# Designing a minibinder against Perkinsus calmodulin

Our target is calmodulin from Perkinsus: MKPSTDIDLPQEAIDEYRRVFKLIDRENRGVLNPYEIGVLMRALGLSPTEDELKQIMDDYDLTNRKGITIDEFLEVMTRRTHCTGLGKDLLKAFQLFDRDGNGYLSVRELREKLCSAGDAPFSAKEFDDFLAGVTITSDEQLEYHHLVDLMMRKPS

We start from this minibinder: GLEELKKLLEIAVEIEKREPKSPYVKRLLALIKFFIKLAEDTDDEEAKKFYISVIKQLFEEVENQ

Structure prediction before any mutation:
């Protein structure tokens, strides 16, 4: 099961999340099921994807539980805030490298940049591990939005 | 500056020497090294500052693991 995460959110956000959680938890069960988590996030003005909701279900093993507690939801929001901010900044960083602005990176250019001589170059194995799971086209291009999405998903 | 990037690279290499790391942590470390390389290679000071900020965010994520 997931160990607790230090909550790193503004107190005002924590207070709002607690308030809305209690409004949705009308039966005072202390937990929200996966559907209710989606309702909660949308009530907060968020647009969670089905993949994001599935990840929450997997992280907290909701097939074996009635739902998550408010403290667990705060953990979700702490991690989401980090991943959303980091994910956006990663995309922006890749966009600066993408000279044509076309949304793709050349695998060949990545390999040359990472594996060339210098301080601490990647081995061939390290490079292959870096790209593991990323879809690469027949022209040896990768879509870096997909890379960032994979990087921001934590293994369960 | 260049001295900051060298210190960041030394930290990344030291973390790589630690006991087994998850695949997620390995990818974070790979991204750190990649962006250090980009920061070293750019003449654009604004881009370099941004790459350094991303590197620091990635280190923070490693520490949270």
């Amino acid at each position: 099961m997931k160990p607790s995460t230090d909550i790193d959110l503004p107190q005002e956000a924590i207070d709002e999340y607690r308030r809305v959680f209690k409004l949705i938890d009308r039966e005072n069960r202390g937990v929200l099921n996966p559907y209710e988590i989606g309702v909660l996030m949308r009530a907060l003005g968020l647009s969670p994807t089905e993949d994001e909701l599935k990840q929450i279900m997997d992280d907290y093993d909701l097939t074996n539980r009635k739902g998550i507690t408010i403290d667990e939801f705060l953990e979700v929001m702490t991690r989401r805030t980090h991943c959303t901010g980091l994910g956006k900044d990663l995309l922006k960083a890749f966009q600066l490298f993408d000279r044509d602005g076309n949304g793709y990176l050349s695998v060949r250019e990545l390999r040359e940049k990472l594996c060339s001589a210098g301080d601490a170059p990647f081995s061939a194995k390290e490079f292959d591990d870096f790209l593991a799971g990323v879809t690469i086209t027949s022209d040896e291009q990768l879509e870096y939005h997909h890379l960032v999405d994979l990087m921001m998903r934590k293994p369960s | 500056g260049l001295e900051e990037l060298k210190k960041l690279l030394e930290i990344a290499v030291e973390i790589e020497k630690r006991e087994p790391k998850s695949p997620y942590v390995k990818r974070l470390l790979a991204l750190i090294k990649f962006f250090i390389k980009l920061a070293e290679d750019t003449d654009d000071e604004e881009a370099k500052k941004f790459y350094i900020s991303v590197i620091k965010q990635l280190f923070e994520e490693v520490e949270n693991q």

Every structure and outcome here is computed, and none comes from an experiment.

## K33I

We begin on binder helix 2, where K33 rests against the target's A120 and F122. With isoleucine there, predicted binding stays about level. I33 only grazes F122, so the added hydrophobicity seems to buy little. The starting design remains our template, the best so far and the base for the next mutant.

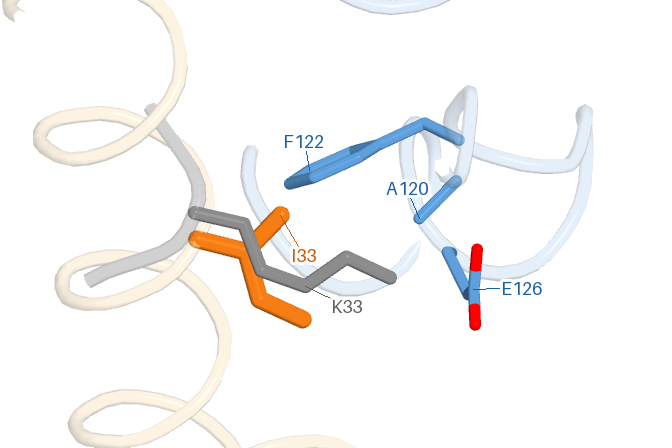
K33I beside target A120, F122 and E126, with the old side chain gray, the new one orange and target residues blue. Only one of the repeated predictions is pictured each time, with dashes for its possible hydrogen bonds; some don't hold up in repeat predictions, and the text doesn't count them.

## E16R and S53Y

On binder helix 1, E16 sits near the target's E126, negative against negative, while S53 on helix 3 has no steady partner. This mutant is a better predicted binder and becomes the template. R16 forms a salt bridge with E126 and reaches target A120 and F122, hydrogen-bonding to the A120 backbone. Y53 leans on target D89 and hydrogen-bonds to it. Turning repulsion into attraction plausibly helps, but we cannot divide the credit between these mutations.

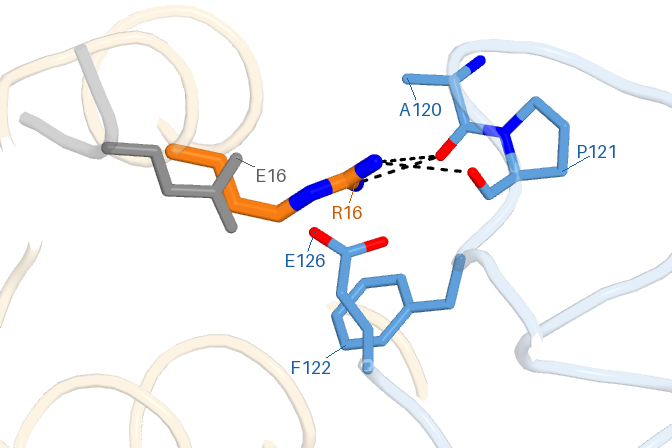
E16R with target A120, P121, F122 and E126.

## V54Y

Binder V54, on helix 3, lies against target D89 and A93. Tyrosine makes a far poorer predicted binder. The ring does reach target L86, D89 and L90, with a hydrogen bond to the L86 backbone, but binder R16 and Y24 lose contacts elsewhere. The extra bulk probably shifts the whole fit.

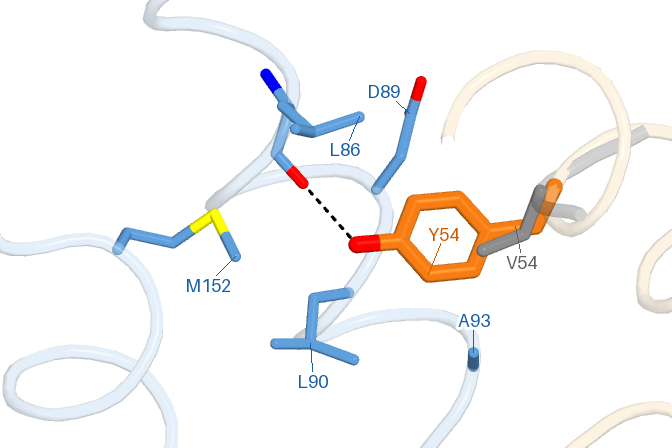
V54Y near target L86, D89, L90 and A93, with the old binder overlaid on the new pose.

## R16I

Back on helix 1, the binder's R16 holds target A120, F122 and E126. We get a poorer predicted binder with isoleucine, which finds no steady partner. Arginine's reach and charge appear to matter here, so it stays.

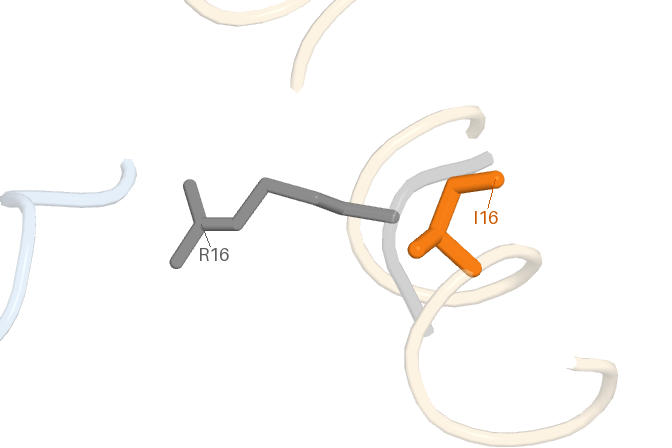
R16I, with the old binder overlaid on the new pose and no target residue near enough to draw.

## D41E

Binder D41, on helix 2, forms a salt bridge with target K113. Lengthening it to glutamate leaves the prediction essentially unchanged. The bridge survives, suggesting that either acid can serve, and the template keeps aspartate.

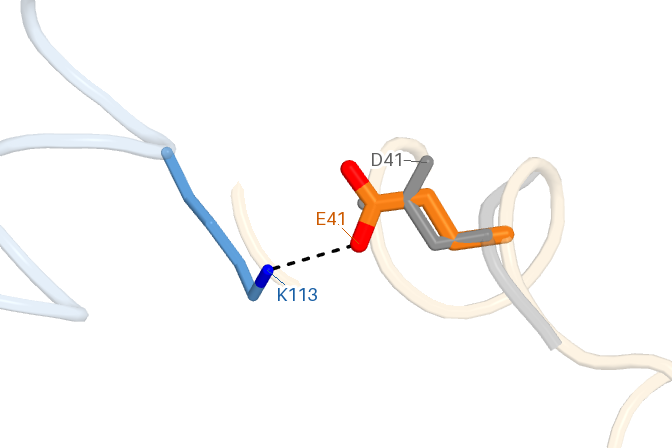
D41E with target K113.

## R27K

On binder helix 2, R27 hydrogen-bonds to the backbone of target F130 and A132 and lies along F130 and M151. Lysine gives a better predicted binder, which we carry forward. K27 keeps those interactions and adds the target's D129 backbone and L147. Its compact charged tip may sit more comfortably among the backbone carbonyls.

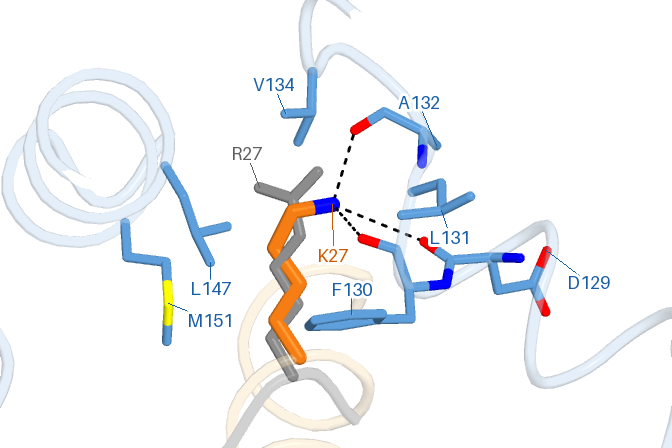
R27K among target D129, F130, A132, L147 and M151.

## A30F

Next comes the binder's small A30, tucked against target F122 and F130. The phenylalanine mutant is a much poorer predicted binder. Its ring meets target F127 and F130 but loses F122, and binder R16 lets go of the A120 and P121 backbone. There is probably too little room, even in these hydrophobic surroundings.

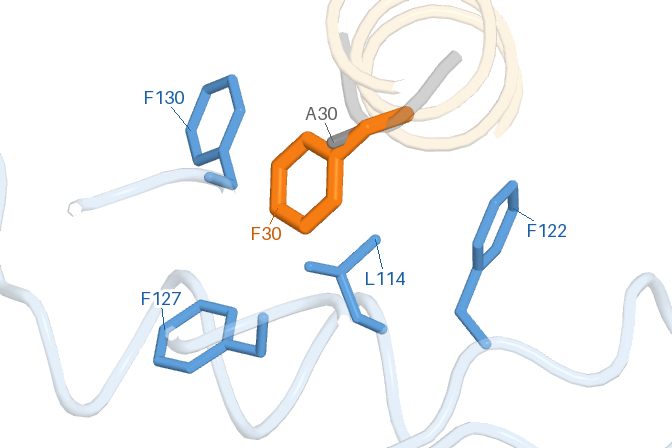
A30F among target L114, F122, F127 and F130.

## Y24I and L29M

Both positions are on binder helix 2: Y24 touches target M151 and K154, while L29 just brushes F122. Together the mutations yield a poorer predicted binder. I24 retains only M151, M29 has no steady contact, and binder E61 loses its salt bridge to K154. Losing the ring may hurt, but either mutation could be responsible.

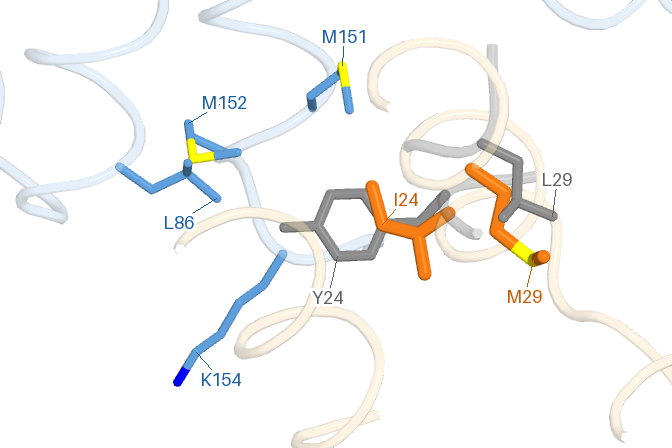
Y24I and L29M, with target L86, M151, M152 and K154.

## L29I

Now we change binder L29 alone, at its glancing contact with target F122. The result is a poorer predicted binder. Isoleucine brushes F122 just as lightly, so the contacts offer no explanation. Perhaps leucine better supports the binder's own helix.

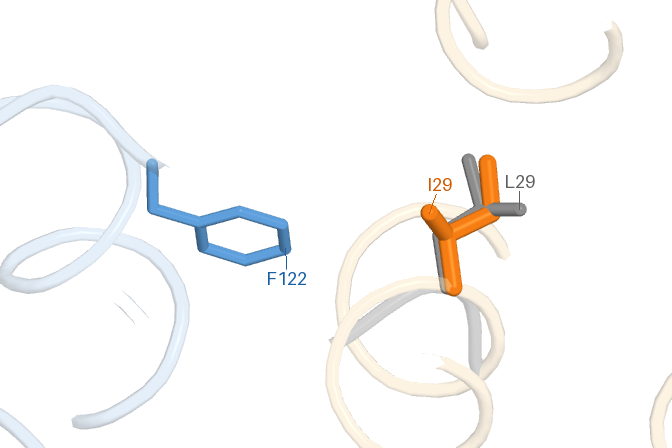
L29I beside target F122.

## V54R

We return to binder V54, which in this template touches target D89. Arginine produces a far poorer predicted binder. The mutant has no reliable placement on the target, so we cannot read new contacts. Despite the nearby negative charge, both arginine and tyrosine may simply be too large here.

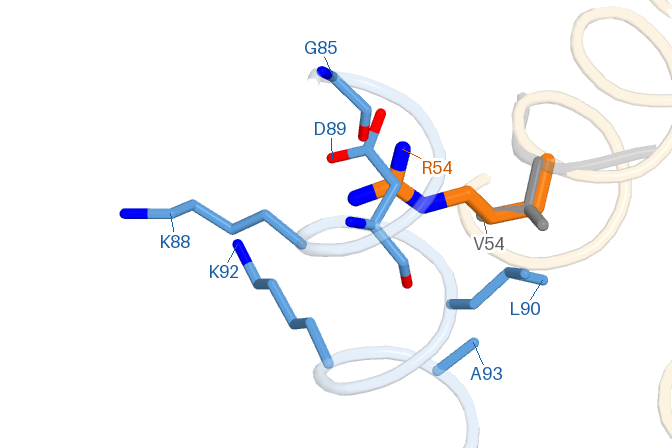
V54R overlaid on the earlier design's pose, near target D89, L90, K92 and A93.

## F50L and L58I

On binder helix 3, F50 covers target D89, K92, A93 and L96, and L58 meets L86 and L90. This pair makes a much poorer predicted binder. L50 gives up D89 and A93, I58 gives up L86, and binder R16 loses backbone bonds. Although both replacements are hydrophobic, their shapes seem to cover this target helix less well. We cannot say which costs more.

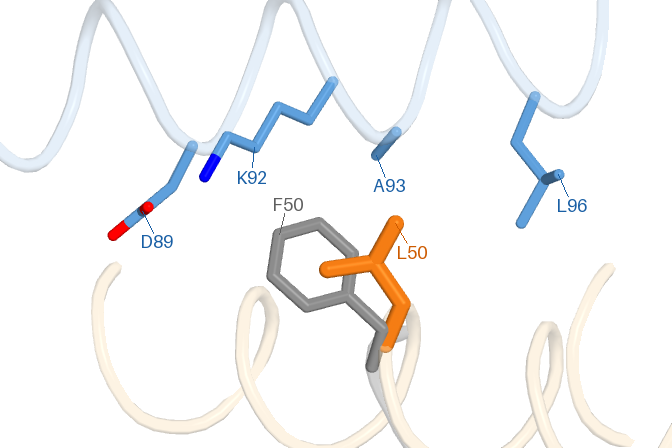
F50L with target D89, K92, A93 and L96.

## K37G

Binder K37, on helix 2, lies against target K113. Removing its side chain leaves us with a poorer predicted binder. Glycine scarcely reaches K113, and binder R16 again loses backbone bonds. Lost packing and a more flexible helix probably outweigh any benefit from removing a positive charge beside the target's lysine.

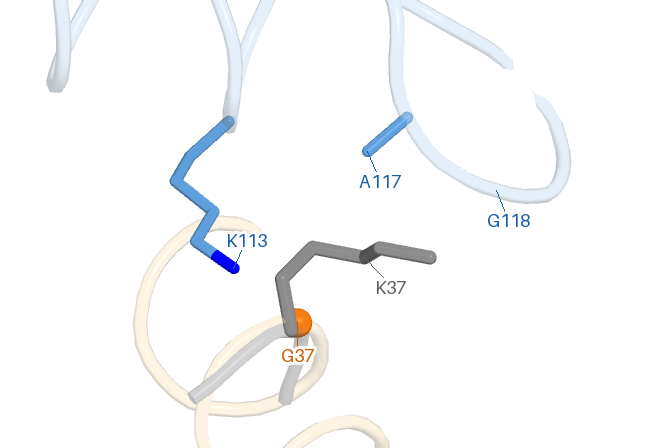
K37G near target K113, A117 and G118.

## L29F and L31I

Binder L29 skims target F122, while L31 nestles among L90, F94, F130 and M151. A far poorer predicted binder emerges. F29 finds no steady partner, I31 loses L90, and binder K26 loses its salt bridge to target D129. Isoleucine's branching may fit the pocket less well, but position 29 is also sensitive, so the blame stays unassigned.

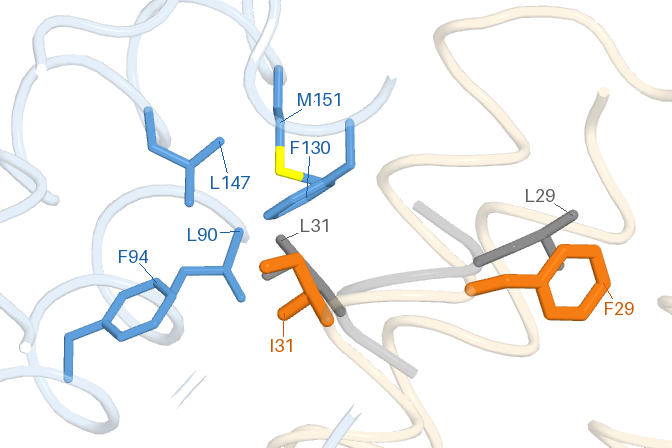
L31I and L29F, with target L90, F94, F130, L147 and M151.

## Y51F and Y53Q

On binder helix 3, Y51 touches target A93 and L96, and Y53 both rests on and hydrogen-bonds to D89. This mutant, too, is a much poorer predicted binder. F51 keeps its partners, while Q53 keeps the hydrogen bond but loses the packing, and binder R16 loses backbone bonds. The ring at 53 may matter, though the missing hydroxyl at 51 could too.

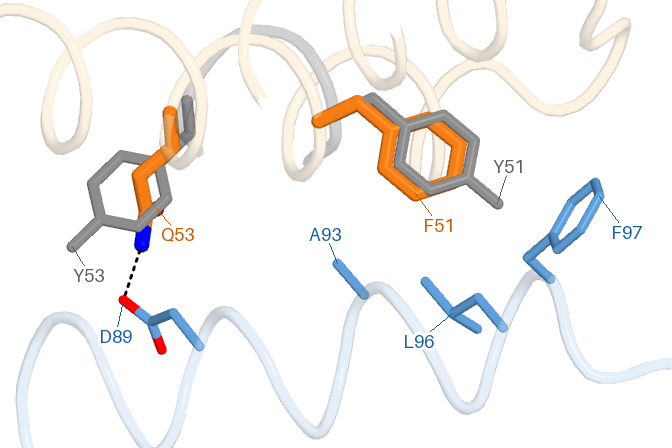
Y51F and Y53Q near target D89, A93, L96 and F97.

## K37V

Here again is binder K37, alongside target K113. With valine we obtain a better predicted binder, and it takes over as the template. V37 touches both K113 and A117, while binder K33 gains a hydrogen bond to the A117 backbone. Like glycine, valine removes the positive charge, but it also supplies a nonpolar surface, which likely makes the difference.

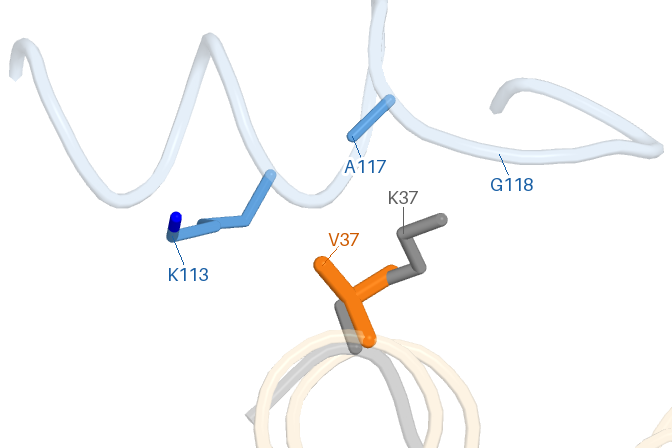
K37V near target K113, A117 and G118.

## P23L

Binder P23, early in helix 2, has no steady contact with the target. Leucine turns out to give a poorer predicted binder. It reaches target D129 and A132, but binder L9 loses D119 and R16 loses backbone bonds. Proline may help set the start of this helix, a role that added contacts would not replace.

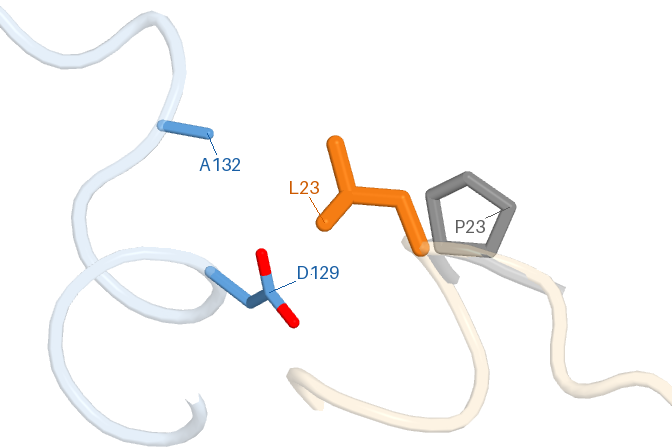
P23L with target D129 and A132.

## What this target wants from a binder

The best design carries E16R, R27K, K37V and S53Y. It is a far better predicted binder than the start, with a confidently modelled interface.

Its sequence is: GLEELKKLLEIAVEIRKREPKSPYVKKLLALIKFFIVLAEDTDDEEAKKFYIYVIKQLFEEVENQ

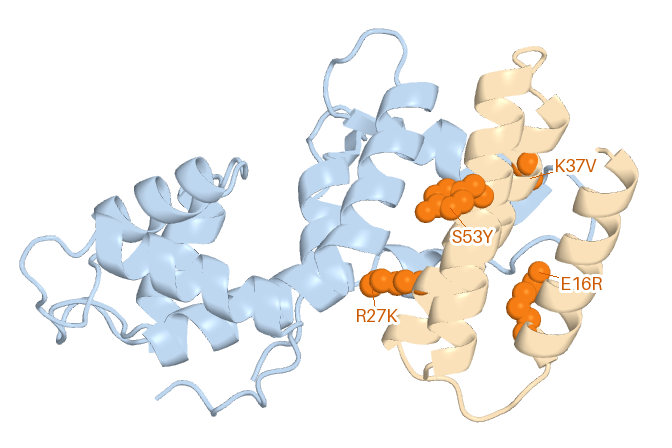
The whole final complex, with the target pale blue, the binder pale orange and side chains that differ from the start as orange spheres.

The predictions favor a closely fitted hydrophobic center. On binder helix 2, L31, F34, F35 and L38 cover a target surface that includes L90, F94, F97, L110, F130 and M151, though of these binder residues only L31 was varied. On helix 3, F50, Y51 and L58 lie along the target helix from L86 to L96. The predictions also favor small side chains at binder positions 30 and 54 and a compact nonpolar one at 37.

Around that center, they favor arginine at binder position 16 opposite target E126, lysine at 27 against the target backbone from D129 to A132, and either acid at 41 facing target K113. The tyrosines at 24 and 53 look worth keeping, although neither was changed alone.

They argue against bulk at 30 or 54, glycine at 37, and the replacements tried for binder P23 and L29. Even where a side chain gains contacts, predicted binding can fall, often as contacts slip elsewhere on the interface.